Engineer: The target is dihydroneopterin aldolase from Helicobacter.

Target sequence: MKIAIVCASELLQKSLEIYLKDYLAPIEACDFVISDYQSCDMKPVCLVGTANAHIKTPFTQESLLANCKVFYATYCAESLPILPPKDSRIFMQIDQLFTQTLEDFRQKLYEILRDGGYNAH

Starting minibinder: SLRMRLAQIKELVKDLRILYRAVKNGKIKDGADEVEELIQLLERSMKKTRKFLKQNPNGPNADTVRETLEVMNKFLMLAKETKRLSN

Analyst: All the structures and outcomes here are computed predictions, with no experimental measurement behind them.

Engineer: What does T to V at binder position 68 do?

Analyst: The mutant is predicted to bind worse, so the starting design remains the baseline. T68, in helix 3, rests against the target's F98. Valine is similar in size but has no hydroxyl, which may mean that the polar group is useful here. The mutant cannot be placed reliably on the target, however, so there are no new contacts to check that idea against.

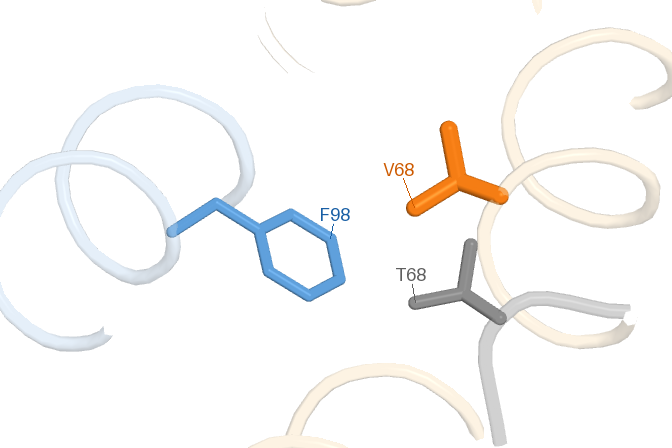
T to V at position 68 beside target F98, with the old side chain gray, the new one orange and the target's residues blue. Throughout, dashed lines are the polar contacts of just the one model drawn; the discussion ignores those that don't recur across predictions.

Engineer: And F to M at position 75?

Analyst: This one is predicted to bind better and becomes the baseline. Both side chains reach from helix 3 to the target's F105. Elsewhere, binder L16 gains contact with F105, and binder L41 and R5 settle against target T101 and D95 respectively, while binder M72 leaves target F98. Flexible methionine may let the helices seat more comfortably than a rigid ring does.

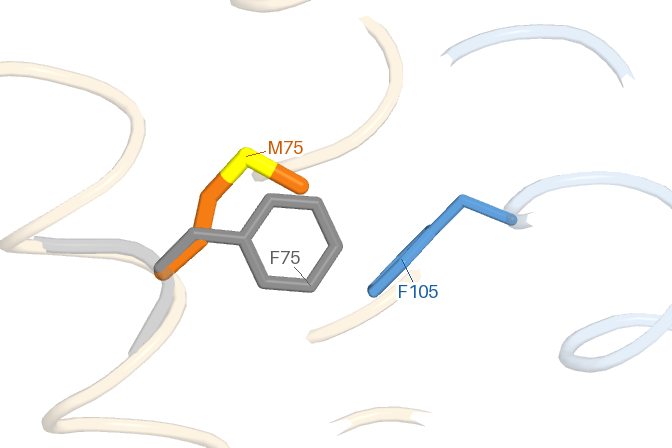
F to M at position 75 with target F105, the old binder laid onto the new pose.

Engineer: What about K to A at position 27?

Analyst: Predicted binding is about the same, and K27 stays. This loop lysine only grazes target G116 and Y118, and alanine still brushes Y118. The long, charged side chain seems to contribute little at this edge.

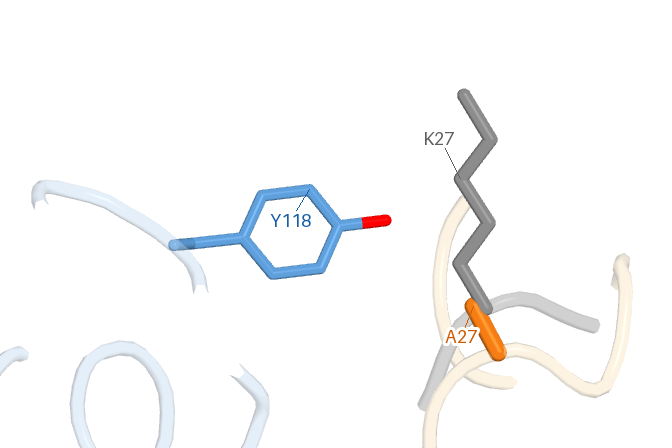
K to A at position 27, with target Y118.

Engineer: How does N to A at position 56 fare?

Analyst: It is predicted to bind better, so A56 joins M75 in the baseline. The loop asparagine only skims target I90, whereas alanine nestles against D87, I90 and F91. Binder Q55 picks up I90, binder F52 trades I90 for Q93 and L97, and binder L2 loses target I94. A small nonpolar residue probably lets this loop sit closer to the target helix.

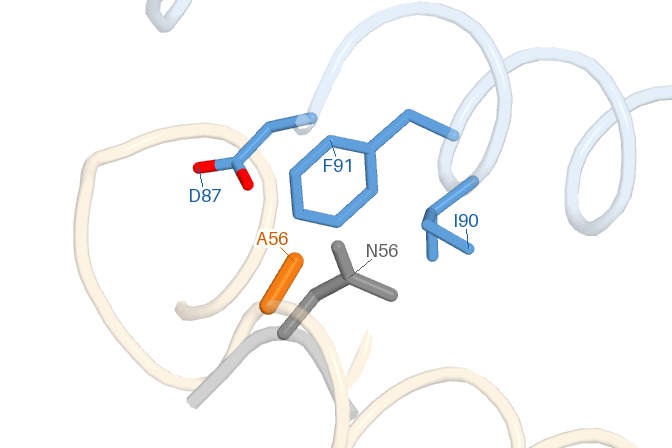
N to A at position 56 with target D87, I90 and F91, the old binder laid onto the new pose.

Engineer: What happens with A to L at position 22?

Analyst: There is no real change in predicted binding, so alanine stays. Either residue touches target Y118 from helix 1, but with leucine the binder's I28 loses its own contact with that ring. The added bulk may just replace one contact with another.

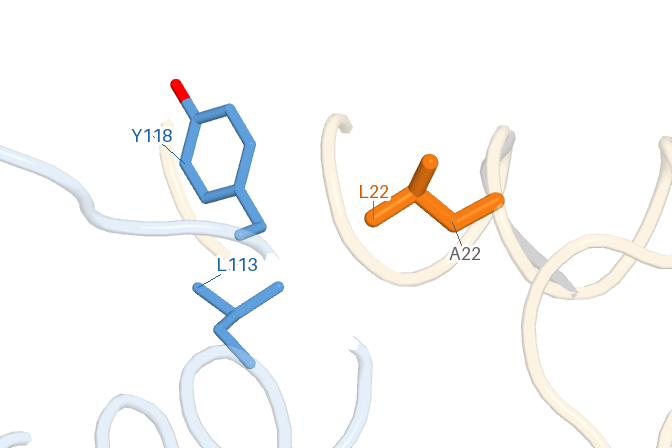
A to L at position 22 with target L113 and Y118, the old binder laid onto the new pose.

Engineer: And L to V at position 12?

Analyst: The mutant is predicted to bind about as well as the baseline, which keeps L12. From helix 1, valine reaches the same target residues as leucine: L102, F105 and R106. Binder R5 loses contact with L102, but the shorter hydrophobic side chain appears sufficient.

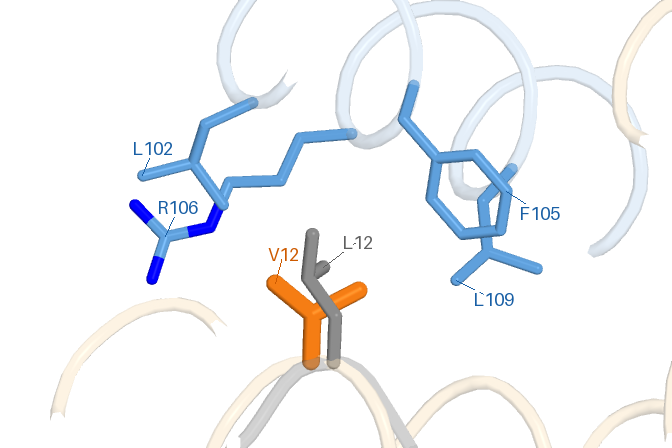
L to V at position 12, with target L102, F105, R106 and L109.

Engineer: What does K to S at position 48 do?

Analyst: It leaves predicted binding essentially unchanged and is not carried forward. The lysine in helix 2 lies against target L97, which serine hardly reaches. That contact seems to be a minor one.

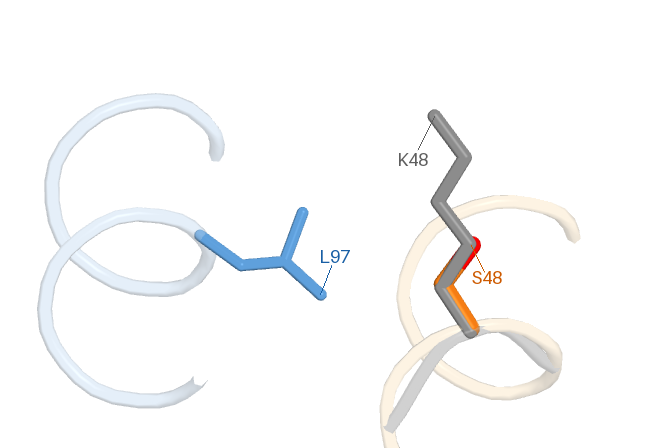
K to S at position 48, with target L97.

Engineer: How about N to Y at position 61?

Analyst: Predicted binding stays level, and the baseline keeps N61. This helix 3 asparagine touches target F91. Tyrosine keeps that contact and extends to target L83, so reaching additional surface does not necessarily bring a benefit.

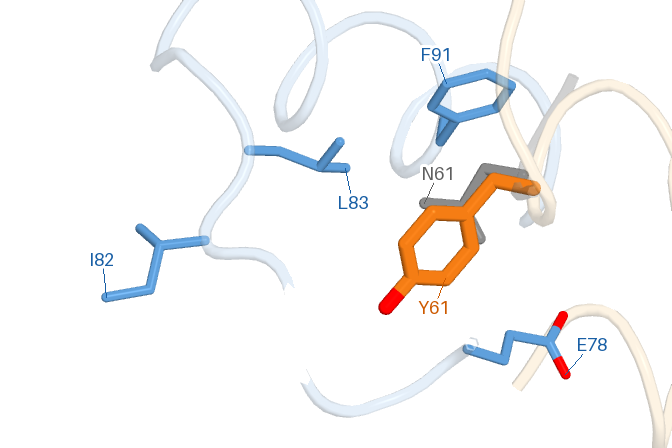
N to Y at position 61, with target E78, I82, L83 and F91.

Engineer: What if L to W at position 12, A to I at position 22 and A to V at position 56 come together?

Analyst: That mutant is predicted to bind far worse, and the baseline stands. W12 still meets target L102, F105 and R106, and I22 still meets target Y118. V56 keeps target I90 and F91 but loses D87. Binder I28 and A62 come away from Y118 and F91 respectively, while binder F52 regains I90. All three substitutions add bulk, so crowding is plausible, but none can be singled out as the cause.

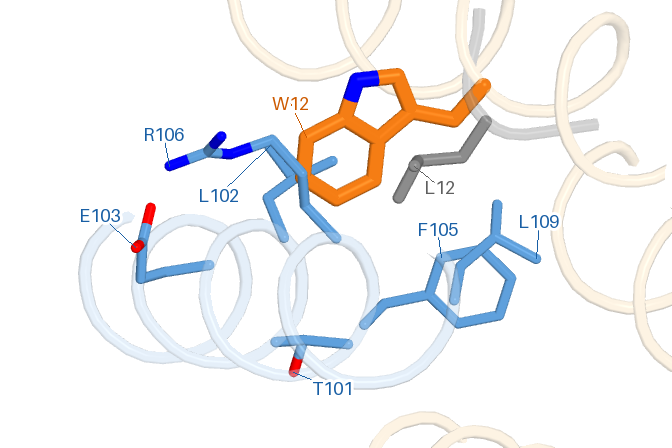
L to W at position 12, with target T101, L102, E103, F105, R106 and L109.

Engineer: And D to V at position 15?

Analyst: The two versions are predicted to bind similarly, so D15 remains. This helix 1 aspartate hydrogen-bonds to target Y110. Valine gives up the bond but touches both Y110 and L109, and binder L16 shifts from target F105 to L109. Nonpolar contact may offset the lost polar one.

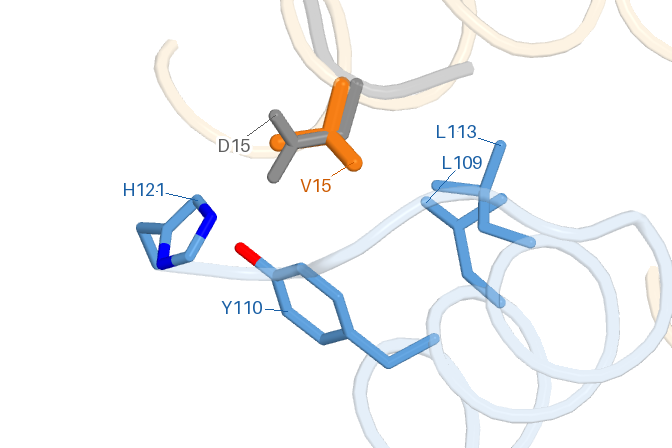
D to V at position 15, with target L109, Y110, L113 and H121.

Engineer: What comes of combining I to F at position 9, G to V at position 31 and L to I at position 41?

Analyst: Together they are predicted to bind better, and all three enter the baseline. In helix 1, I9 touches only target L102, while F9 spans F98, T101 and L102. The loop glycine has no steady partner, but V31 reaches target I112. In helix 2, I41 keeps leucine's contacts with target D104 and F105. Binder L16 also gains target L109, and binder V65 gains F98. Broader hydrophobic coverage is a likely reason, though the credit belongs to the set.

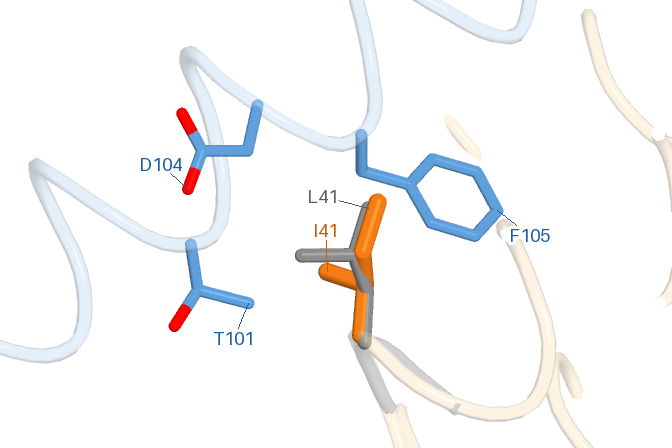
L to I at position 41 with target T101, D104 and F105, the old binder laid onto the new pose.

Engineer: What about F to E at position 52?

Analyst: Binding is predicted to be much the same, and F52 is retained. Its ring, on helix 2, covers target Q93, I94 and L97. Glutamate keeps only I94, while binder M72 returns to target F98. The contacts do not readily explain why losing the ring is tolerated.

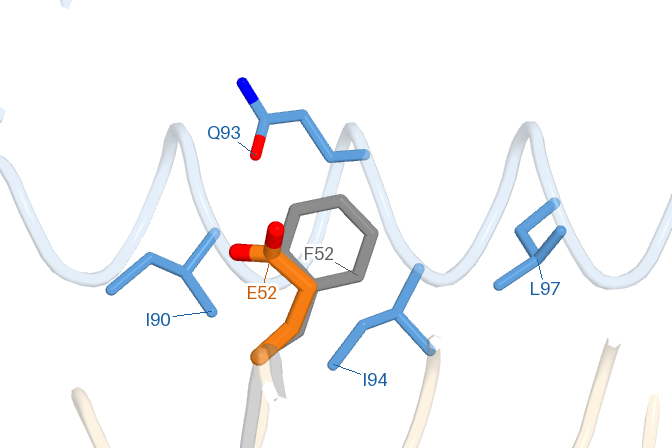
F to E at position 52, with target I90, Q93, I94 and L97.

Engineer: And N to Y at position 58?

Analyst: It makes no appreciable difference to predicted binding, so N58 stays. Neither residue at this loop position holds a lasting contact with the target, which probably accounts for the result.

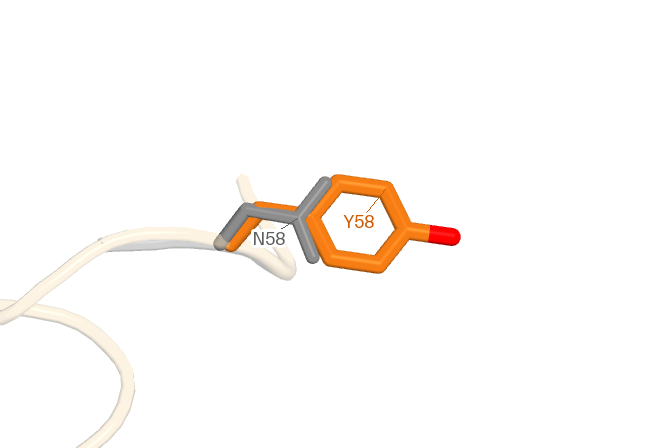
N to Y at position 58, with no target residue near enough to draw.

Engineer: How does F to L at position 9 compare?

Analyst: The mutant is predicted to bind about equally well, and the baseline keeps F9. Leucine holds on to target L102 but loses F98 and T101, while binder M72 picks up F98, perhaps compensating. The ring therefore seems dispensable. Since leucine is not the original isoleucine, this still doesn't tell us which substitution drives the gain from positions 9, 31 and 41.

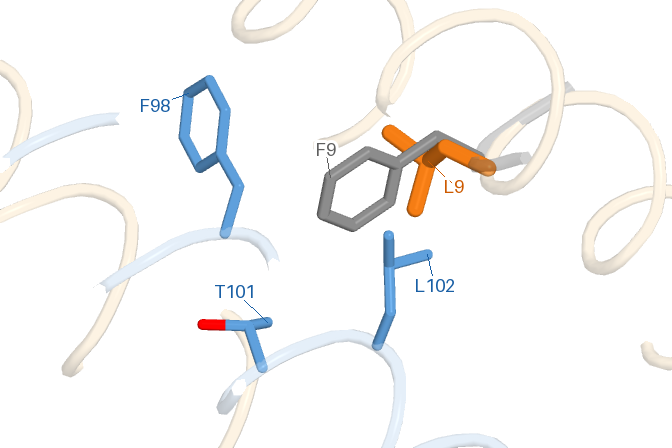
F to L at position 9, with target F98, T101 and L102.

Engineer: What about L to H at position 2, R to S at position 5 and K to D at position 48 together?

Analyst: Predicted binding holds roughly steady, and none is adopted. In helix 1, L2 touches target F91, D95 and F98; histidine exchanges F98 for I94 and hydrogen-bonds to the backbone of F91. S5 keeps only F98, giving up arginine's salt bridge with target D95, hydrogen bond to T99 and contact with L102. D48 scarcely reaches target L97. Binder L53 gains F91, and binder L12 loses L102. Either the gains balance the losses, or the arginine's polar bonds are worth less than they appear.

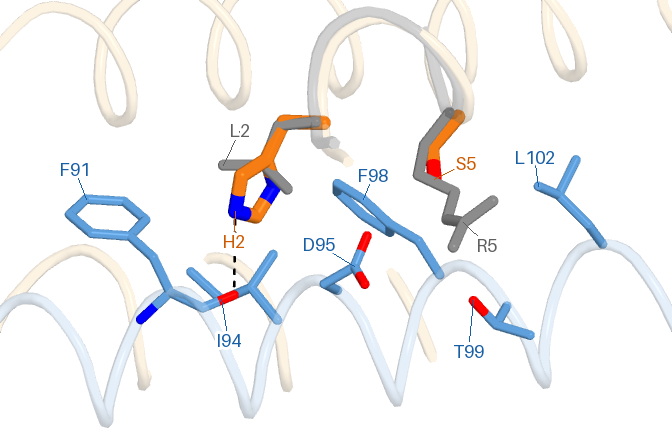
L to H at position 2 and R to S at position 5, with target F91, I94, D95, F98, T99 and L102.

Engineer: And Q to V at position 55?

Analyst: It is predicted to bind neither better nor worse, so Q55 stays. Both residues lean on target I90 from helix 2, and with valine, binder F52 touches I90 too. Extra hydrophobicity here seems to offer little.

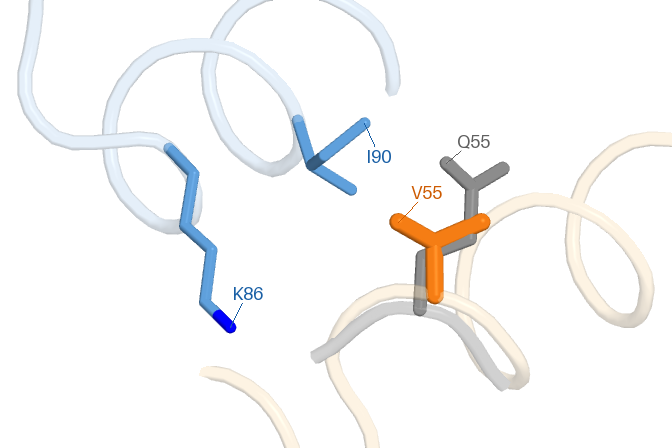
Q to V at position 55, with target K86 and I90.

Engineer: Which design ranks highest overall?

Analyst: The current baseline, which is predicted to bind far better than the start and has a confidently modelled interface. It carries I to F at position 9, G to V at position 31, L to I at position 41, N to A at position 56 and F to M at position 75.

Its sequence: SLRMRLAQFKELVKDLRILYRAVKNGKIKDVADEVEELIQILERSMKKTRKFLKQAPNGPNADTVRETLEVMNKMLMLAKETKRLSN

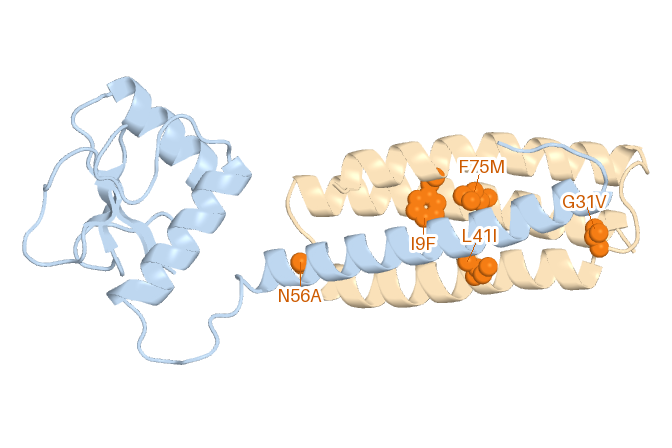
The whole final complex, with the target pale blue, the binder pale orange and the side chains that differ from the start as orange spheres.

Engineer: So what does this target want from a binder?

Analyst: The predictions favor a well-fitted hydrophobic surface along the target's helical face, from I90 and F91 through F98, L102 and F105 to L109 and I112. On the binder, the clearest preferences are flexible methionine at position 75, facing F105, and small alanine at position 56, facing I90 and F91. Binder F9, V31 and I41 are favored as a group, with leucine also serving at position 9. Position 12 accepts leucine or valine. Binder L16, L19, L38 and V65 extend the modelled nonpolar face, while E37 and S45 make polar bonds to target K108 and T101, though no mutant tests these.

Binder positions 27, 48, 55, 58 and 61 appear tolerant, and the polar bonds of D15 and R5 can be traded for other contacts. The predictions argue against replacing T68 with valine, and against enlarging positions 12, 22 and 56 together.